This target sets a mixed problem. Its exposed surface is rich in methionine, leucine and phenylalanine, which favor greasy partners. Beside them runs the edge of a strand, whose backbone needs hydrogen-bond partners, and a few charged residues sit close by. A binder has to satisfy all three without burying a polar group that has nothing to pair with.

The target is a PEP-CTERM sorting domain-containing protein from Phycisphaerales. Every structure and ranking here is a computer prediction, and none has been tested in the laboratory.

Target sequence: MNTFQTASCATLALGVSAGTASAQTWPQVDGPMEHVMISFDGTAVTSHADFASPPEMKNYGESYTPPADVLDGKFYSSQFGFLADGFISLDAGTAIWIEMTSATPGLEVYEGGMRMMRDMHTYAPIFGTDGSDTTWKWNGMMHHPWFAATNPGNYSADFNIYIGDEITGAALSGYVPSTVTLEWVTVPAPTSASILGLGGLVGMRRRRH

Starting binder, a 76-residue minibinder: GKIFYSNMKFKDGDDDIYFLASYYDDDDGDNRLVIVLAVNNGDNYDEFEYEFDVPPDVDEDLFLAIVSFLYLLLVD

Modelled complex:
Amino acid sequence: MNTFQTASCATLALGVSAGTASAQTWPQVDGPMEHVMISFDGTAVTSHADFASPPEMKNYGESYTPPADVLDGKFYSSQFGFLADGFISLDAGTAIWIEMTSATPGLEVYEGGMRMMRDMHTYAPIFGTDGSDTTWKWNGMMHHPWFAATNPGNYSADFNIYIGDEITGAALSGYVPSTVTLEWVTVPAPTSASILGLGGLVGMRRRRH
Amino acid sequence: GKIFYSNMKFKDGDDDIYFLASYYDDDDGDNRLVIVLAVNNGDNYDEFEYEFDVPPDVDEDLFLAIVSFLYLLLVD
């Protein structure tokens, strides 16, 4: 705990880590947080995501410490997060659930958490990735999933945010859900147009090694 | 049981600061309050989590009073 506290000049969580952290590689946290703000008035869920441009999914060409190795060699971003908008009070036996109702083929989603606690995330497939449920129970805390794709392109996904049974996730009557659409673009390496040319060379270098 | 969530967001210079609170009854009859203080200053982000056992039957007004008090203790 002291290390986290002493690291706080830049980050309180950091200090960590004296020595041991140098052996591990965790996914990059790049770009500002962009929140899907979720509110609930007792009957209706409201949500919005006010991003000026789609977050960039970036491929860093890195291999990561398990379980984050699900992101190896992929374009990914954790910029979007789910966040309560003010105060939420839920009826007993209910929870807020989020369902990804559609997505560009090839979009993958892995469970995150608080954004910088990436070494404590599960990286479990969610929202339909690897056959996981398309619904996901939100616990009301800030949560930044890892959105990823193997292939470059533009990605979007639609989400339905609804009140469901706290155990089963079955949508409950008498509440009004909300929908939101999120978007991403992959970043080719643009200094990497040179680097895409060099990407061929890097592949050749791998063969030389 | 009752479930409350709260997010108080504010800026301190260029930093975004989030004071997050979650209250719920567990099935064992214990009530938990979880507070997360998160600070985001561009490329850096810190998180601190605090858990409290609280009396049962916290209503909305008491929840908000507790959260406001803890905000003053933990943020200032």
């Amino acid at each position: 705990m002291n290390t986290f506290q002493t690291a706080s000049c830049a980050t309180l969580a950091l200090g960590v880590s004296a020595g041991t952290a140098s052996a591990q590689t965790w996914p990059q946290v790049d770009g500002p947080m962009e929140h899907v703000m979720i509110s609930f008035d007792g009957t209706a869920v409201t949500s919005h995501a006010d991003f000026a441009s789609p977050p960039e999914m970036k491929n860093y060409g890195e291999s990561y410490t398990p379980p984050a190795d699900v992101l190896d060699g992929k374009f990914y971003s954790s910029q979007f997060g789910f966040l309560a908008d003010g105060f939420i009070s839920l009826d007993a036996g209910t929870a807020i659930w989020i369902e990804m109702t559609s997505a560009t083929p090839g979009l993958e989603v892995y469970e995150g958490g608080m954004r910088m606690m990436r070494d404590m995330h599960t990286y479990a497939p969610i929202f339909g990735t690897d056959g996981s449920d398309t619904t996901w129970k939100w616990n009301g805390m800030m949560h930044h999933p890892w959105f990823a794709a193997t292939n470059p392109g533009n990605y979007s996904a639609d989400f339905n945010i609804y009140i469901g049974d706290e155990i089963t996730g079955a949508a409950l009557s008498g509440y009004v859900p909300s929908t939101v659409t999120l978007e991403w673009v992959t970043v080719p390496a643009p200094t990497s147009a040179s680097i895409l040319g060099l990407g061929g060379l890097v592949g050749m270098r791998r063969r030389r090694h | 049981g009752k479930i409350f969530y709260s997010n108080m967001k504010f800026k301190d210079g260029d930093d975004d600061i989030y004071f997050l609170a979650s209250y719920y009854d567990d099935d064992d009859g214990d009530n938990r309050l979880v507070i997360v203080l998160a600070v985001n200053n561009g490329d850096n982000y810190d998180e601190f989590e605090y858990e409290f056992d609280v009396p049962p039957d916290v209503d909305e007004d008491l929840f908000l009073a507790i959260v406001s008090f803890l905000y003053l203790l933990l943020v200032d």

The binder's first strand pairs with the target's strand edge, where the backbones of I3 and Y5 bond to those of target L90 and I88. Strands 2 to 4 cover the target's methionines, M33, M114, M116, M117, M141 and M142. Helix 1 rests on target F87. The starting design is the first baseline; a variant that ranks better replaces it.

### Variant 1: D46S and L64A

What happens when D46, on strand 4, becomes serine and L64, on helix 1, becomes alanine?

Result: The pair ranks worse in the predictions, so the baseline stays. D46 has no lasting contact with the target, while L64 lies against target F87. In the new model, neither replaced side chain has a position certain enough to read. Alanine is much smaller than leucine, so lost greasy contact with F87 is a plausible reason, though the two swaps are not separated.

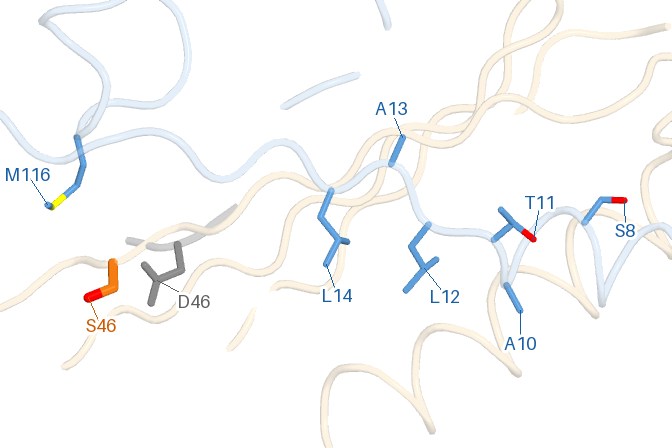
D46S, with the old side chain in gray, the new one in orange and target residues, including L12, L14 and M116, in blue. Here and below, any dashes link polar atoms that lie close in one sampled model; the text follows the consensus of the predictions, so the two can differ.

### Variant 2: S6L and Y45E

Strand 1 trades a small polar residue for a greasy one at S6L, and strand 4 trades an aromatic for a negative charge at Y45E. Does the exchange pay?

Result: A predicted gain, and both swaps enter the baseline. S6 hardly reaches the target, whereas L6 lies against F87. Y45 touches M33, M114 and M116; E45 keeps M33 and M116. Elsewhere, binder S22 now bonds through its side chain to the backbone of N139. The new greasy contact at F87 may explain the gain, but the swaps were made together.

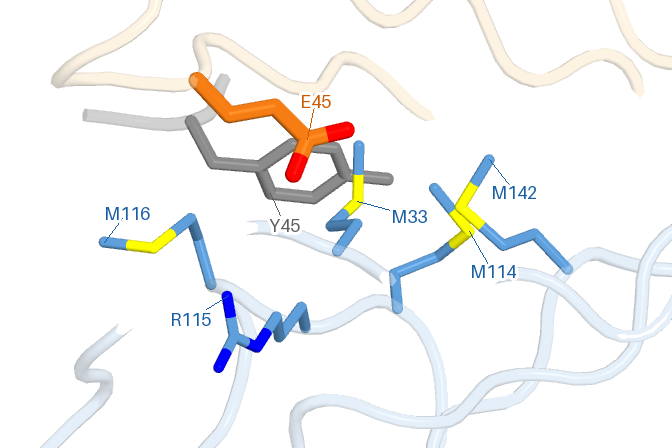
Y45E beside target residues M33, M114, R115, M116 and M142.

### Variant 3: L20F, E49H, E51A and E60L

Can a larger side chain at position 20 on strand 2 fill the methionine surface better, alongside E49H and E51A on strand 4 and E60L on the helix?

Result: The predicted effect is negative, and the baseline is unchanged. F20 keeps L20's contacts with M114, M141 and M142 and adds L83. H49 gains M114 and M117, A51 touches nothing steadily, and L60 stays on F87 as E60 did. Yet Y18 loses M142 and L64 loses F87. The bulkier phenylalanine may disturb its neighbors, though any of the four swaps could be responsible.

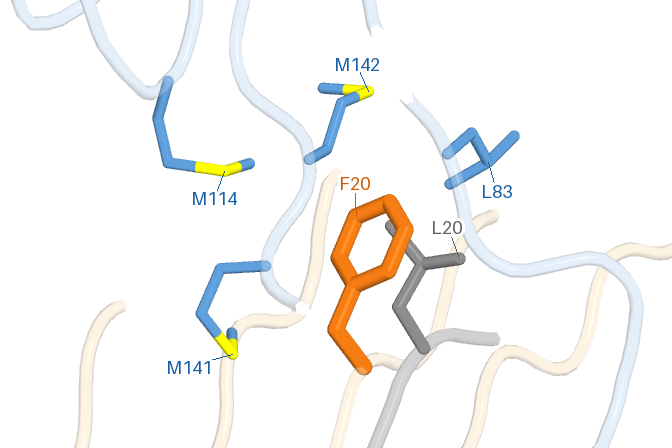
L20F beside target residues L83, M114, M141 and M142.

### Variant 4: L20I and E49M

What if position 20 keeps its size and only changes shape, as L20I, while E49 on strand 4 becomes methionine?

Result: This variant ranks better by prediction, and both swaps are carried forward. I20 gives up M114, picks up L83 and keeps M141 and M142. E49 had no steady partner, but M49 rests on M117, and V34 now reaches M141. A likely reason is that an uncharged methionine suits this greasy surface better than glutamate, although L20I may contribute too.

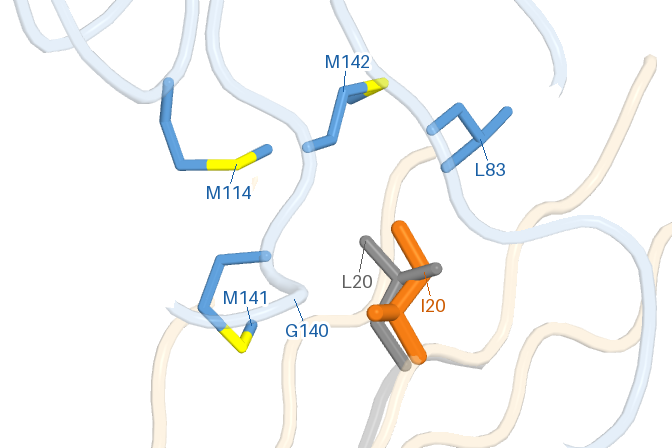
L20I beside target residues L83, M114, G140, M141 and M142.

### Variant 5: F63I

Does the helix need an aromatic ring at position 63, or will another greasy side chain do?

Result: The single swap is predicted to destabilize the complex, so F63 stays. F63 lies against target F87; I63 has no steady contact with the target. Nearby, F4 loses S89 and E60 loses F87. Isoleucine is smaller and has no ring, which probably leaves F87 poorly covered. Because nothing else was changed, this loss belongs to F63I.

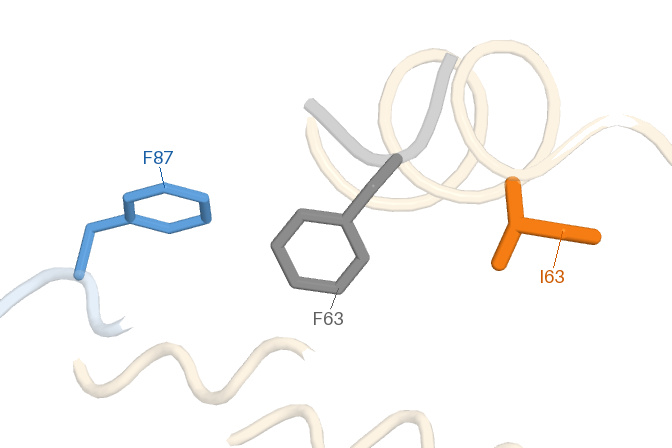
F63I beside target residue F87.

### Variant 6: R32I

Does it matter whether R32, on strand 3, is charged or greasy?

Result: Hardly at all. The predicted ranking is about level, and the baseline keeps R32. Neither side chain makes a steady contact with the target, which fits the flat outcome. The swap says little about what this surface prefers.

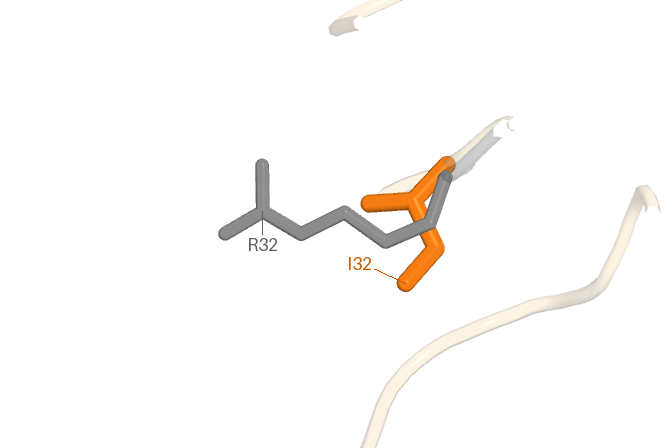
R32I, with no target residue close enough to be drawn.

### Variant 7: Y5L, S22K, L37I and F48S

Four swaps arrive together: Y5L on strand 1, S22K on strand 2, L37I on strand 3 and F48S on strand 4. Can the binder give up two aromatics?

Result: It can, with a predicted gain, and all four swaps join the baseline. L5 keeps its backbone bond with I88 and its contacts with I88 and G140, but loses Y5's reach to L90, W138 and N139. K22 preserves S22's side-chain bond to the backbone of N139 and its contact with M141. Position 37 touches nothing steadily before or after, and F48 had only grazed M117. Contact is lost overall, so the contacts do not clearly explain the gain. One favorable change is a salt bridge between E45 and target R115, which carry opposite charges.

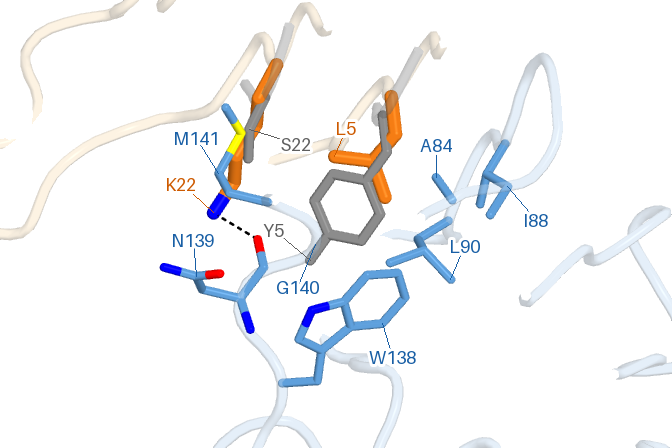
Y5L and S22K beside target residues I88, L90, W138, N139 and M141.

### Variant 8: L5Y and E45W

Would aromatic side chains do better after all, with tyrosine back at position 5 and tryptophan at 45?

Result: The pair ranks worse by prediction, and the baseline keeps L5 and E45. Y5 regains L90, W138 and N139, so extra contact alone does not rescue the variant. W45 still touches M33 and M116 but loses the salt bridge with R115, as an uncharged side chain must. Y18 and N40 also let go of M33. The lost charge pairing may matter, but the swaps are not separated.

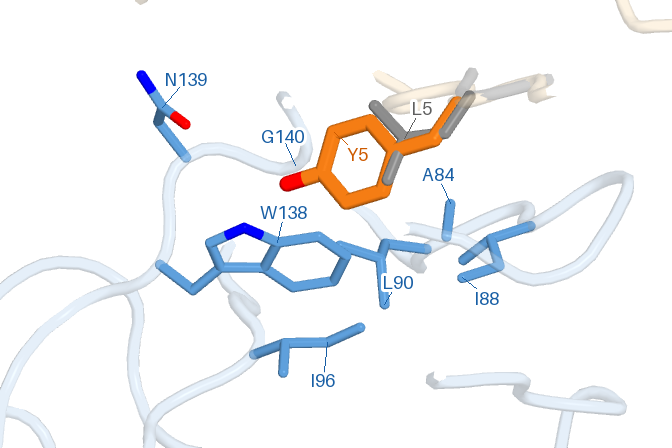
L5Y beside target residues I88, L90, W138, N139 and G140.

### Variant 9: A38V

What does a slightly larger greasy residue do at position 38, in the middle of strand 3?

Result: This lone swap is predicted to stabilize the complex, and V38 enters the baseline. A38 scarcely reaches M114 and M142, while V38 rests properly on M142. The salt bridge between E45 and R115 disappears, yet the ranking still improves. Valine's added greasy surface against methionine is the likely reason.

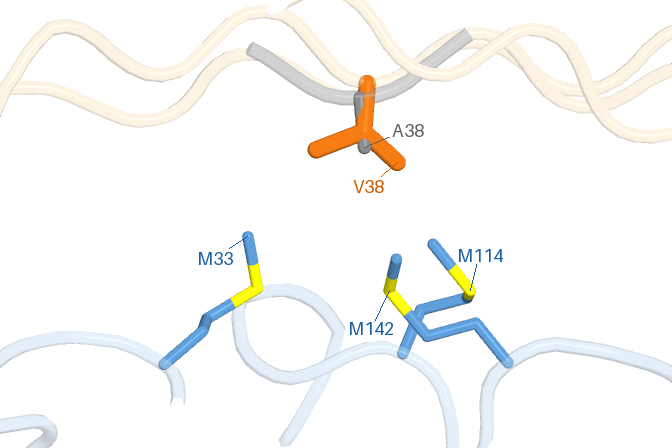
A38V beside target residues M33, M114 and M142.

### Variant 10: I3E, L6Y, K22W and L64I

How far can the chemistry shift at once, with a charge at I3E, aromatics at L6Y and K22W, and a reshaped greasy residue at L64I?

Result: Too far, with a large predicted loss, so none of the four is kept. E3 keeps the backbone bond to L90 and still touches it, Y6 stays on F87, and W22 keeps its side-chain bond to the backbone of N139. But I64 only grazes F87, and K2 loses its salt bridge with D91. A charged glutamate against greasy L90 is one plausible cause among several.

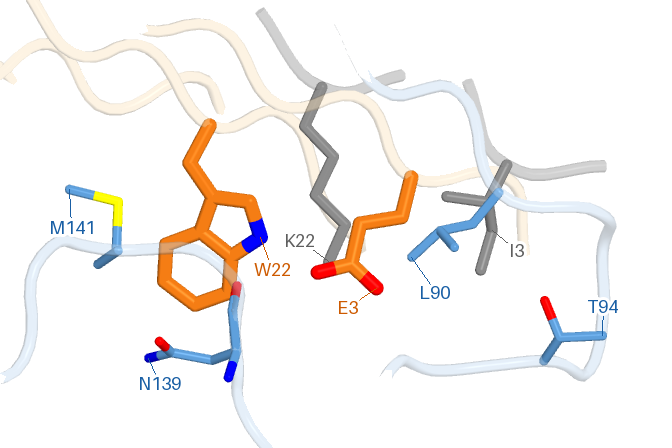
I3E and K22W beside target residues L90, T94, N139 and M141.

### Variant 11: K22H and E47D

Does reach matter? K22H, on strand 2, shortens a positive side chain, and E47D, on strand 4, shortens a negative one.

Result: It appears to, because the predicted effect is strongly negative and the baseline stands. H22 keeps M141 but loses the side-chain bond to the backbone of N139. D47 still touches M114 and M116 but loses its bonds to the backbone of R115 and M116. K2 also loses S89 and D91. Aspartate is one carbon shorter than glutamate and may not reach, though the share of each swap is unknown.

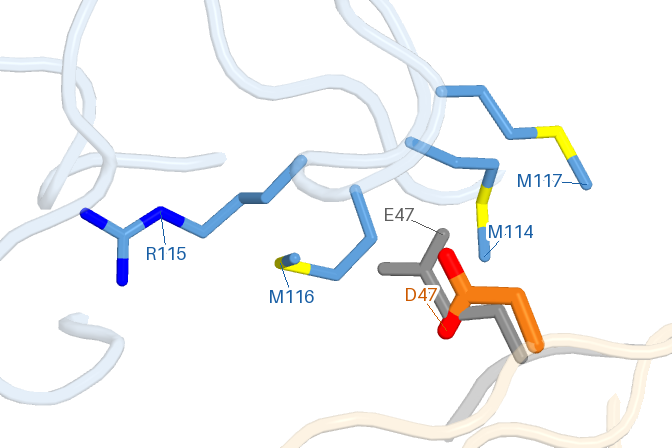
E47D beside target residues M114, R115, M116 and M117.

### Variant 12: I3V and K22R

What if the same two strands receive gentler swaps, I3V and K22R?

Result: The predicted ranking is about the same, and the baseline is kept. V3 retains both the backbone bond and the contact with L90. R22 loses K22's side-chain bond but touches N139 as well as M141. K2 loses its salt bridge with D91, while G1 gains a backbone bond to E166. Both swaps preserve the character of the original, greasy at 3 and positive at 22, which probably limits the effect.

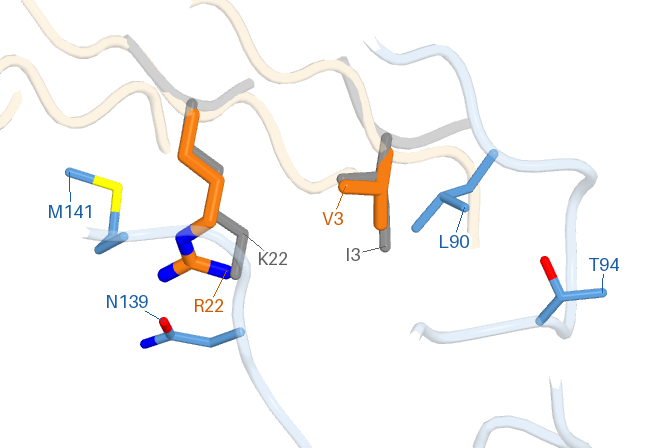
I3V and K22R beside target residues L90, T94, N139 and M141.

### Variant 13: E45S, D53I and V54L

Is a charge still useful at position 45 now that its salt bridge is gone? E45S tests this, together with D53I and V54L, also on strand 4.

Result: The variant ranks better by prediction, and all three swaps are carried forward. S45 keeps M116 and gives up M33, while positions 53 and 54 have no steady contact before or after. L6 gains G86. Removing an unpaired charge from beside the methionines may help, but D53I and V54L could contribute in ways the contacts do not show.

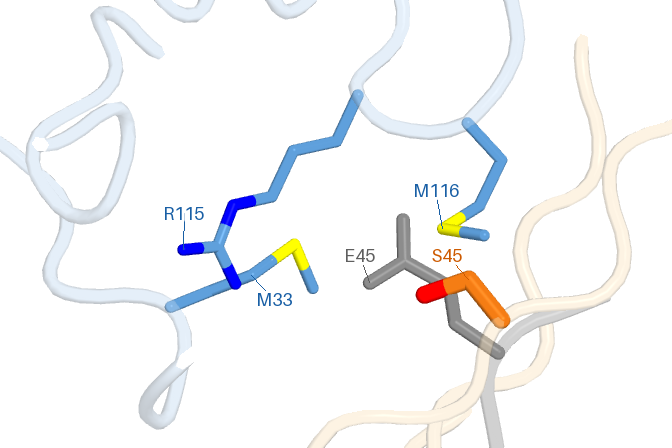
E45S beside target residues M33, R115 and M116.

### Variant 14: I3Y, F4L, N7E and L64I

Can strand 1 take three swaps, I3Y, F4L and N7E, with L64I on the helix?

Result: The predicted effect is negative, and the baseline is unchanged. Y3 even gains side-chain bonds to the backbone of N139 and G140, and L4 and I64 keep their predecessors' partners. E7, however, loses N7's side-chain bond to the backbone of A84 and sits near D85. Two negative charges repel, which is a likely cost. K2 also loses S89 and D91, so the blame cannot be pinned on one swap.

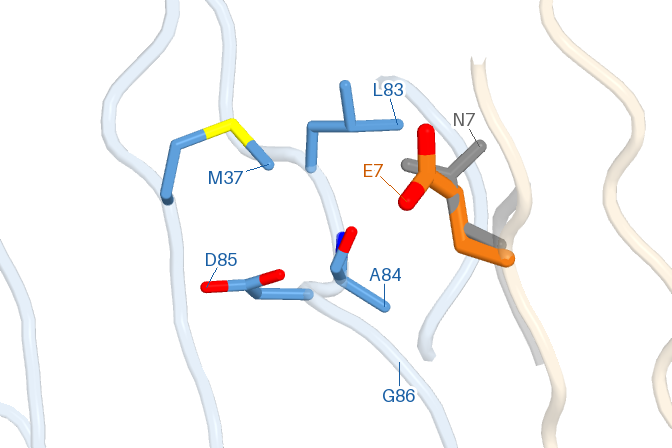
N7E beside target residues M37, L83, A84, D85 and G86.

### Variant 15: D43S and V67A

D43 lies in a loop near target D30, a charge like its own. Does D43S relieve the strain, with V67A added on the helix?

Result: There is little predicted change, and the baseline keeps D43 and V67. S43 escapes the like charge but also loses contact with D30 and G31 and a side-chain bond to the backbone of G31. These effects may cancel. Position 67 has no steady contact either way.

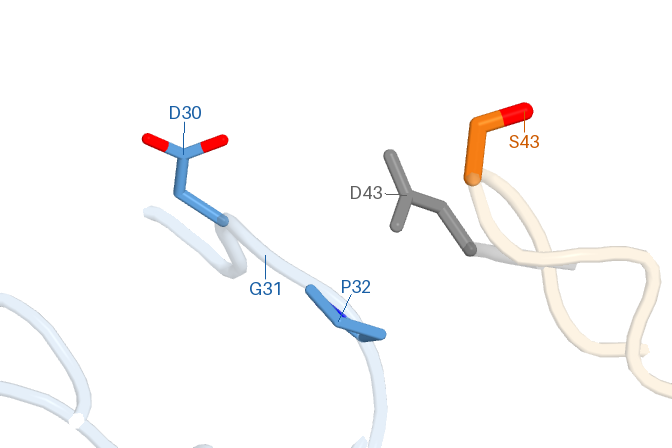
D43S beside target residues D30, G31 and P32.

### Variant 16: N7Q and S45Y

Will a longer amide serve at position 7, and will tyrosine be accepted again at 45?

Result: Both are tolerated, but the pair is predicted to rank about level, so the baseline stays. Q7 keeps every partner of N7: L83, A84 and G86. Y45 touches M33 and R115 as well as M116, without a visible benefit. Asparagine and glutamine share the same polar group, which fits the small effect at position 7.

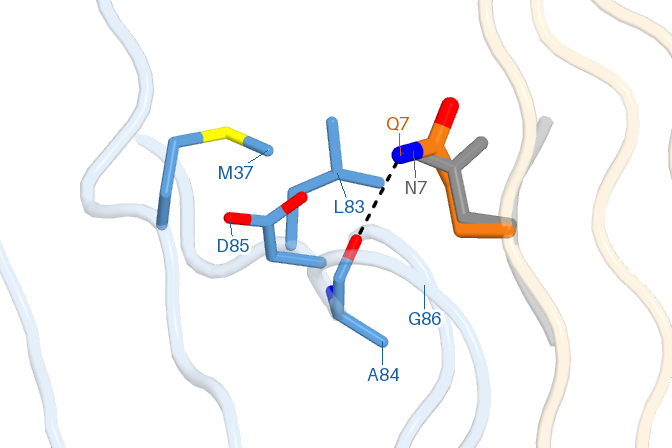
N7Q beside target residues L83, A84, D85 and G86, with the old binder laid onto the new pose.

### Variant 17: F4W and E47R

What follows from a larger aromatic at F4W on strand 1 and a reversed charge at E47R on strand 4?

Result: A predicted loss, and neither swap is kept. W4 holds F87 and S89 and adds a side-chain bond to S89. R47 touches M114 and M117 but loses E47's bonds to the backbone of R115 and M116, and K2 loses S89 and D91. Replacing the negative side chain may be what costs those bonds at 47, though F4W could also contribute.

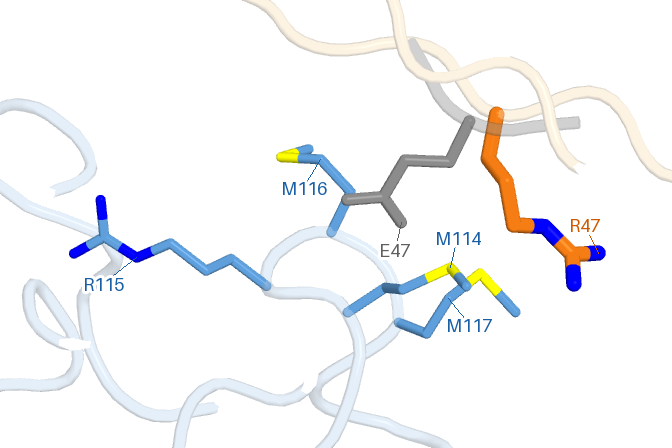
E47R beside target residues M114, R115, M116 and M117.

### The best design

The overall best is the baseline set by E45S, D53I and V54L, which also carries S6L, L20I, E49M, Y5L, S22K, L37I, F48S and A38V. Its predicted gain over the starting design is large, and its modelled interface is confident.

Final binder: GKIFLLNMKFKDGDDDIYFIAKYYDDDDGDNRLVIVIVVNNGDNSDESMYEFILPPDVDEDLFLAIVSFLYLLLVD

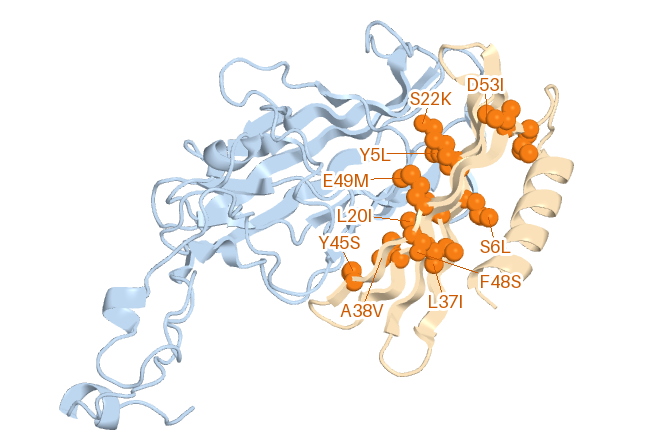
The whole final complex, target in pale blue and binder in pale orange, with side chains that differ from the start as orange spheres.

### What this target wants from a binder

The predictions favor a first strand that pairs with the target's edge, through the backbones of positions 3, 5 and 7. Position 3 suits a greasy side chain: valine matches isoleucine, while glutamate and tyrosine appear only in losing combinations. Position 7 suits a neutral amide, and glutamate risks repulsion from D85.

Target F87 wants greasy cover. F63 has the clearest support, since its swap was tested alone. Leucine at 6 and 64 fits the same pattern, with less certainty.

Over the methionines, the predictions favor modest aliphatic residues: valine at 38, tested alone, and probably isoleucine at 20. Position 45 is less demanding, as serine and tyrosine rank about level there. At 22, lysine or arginine looks safer than histidine or tryptophan. At 47, glutamate holds the backbone of R115 and M116, and both aspartate and arginine lose those bonds in variants that rank worse.

Avoid unpaired charges on greasy ground, side chains too short to keep their bonds, and bulk added only for more contact. Where swaps were made together, treat these preferences as leads to test singly.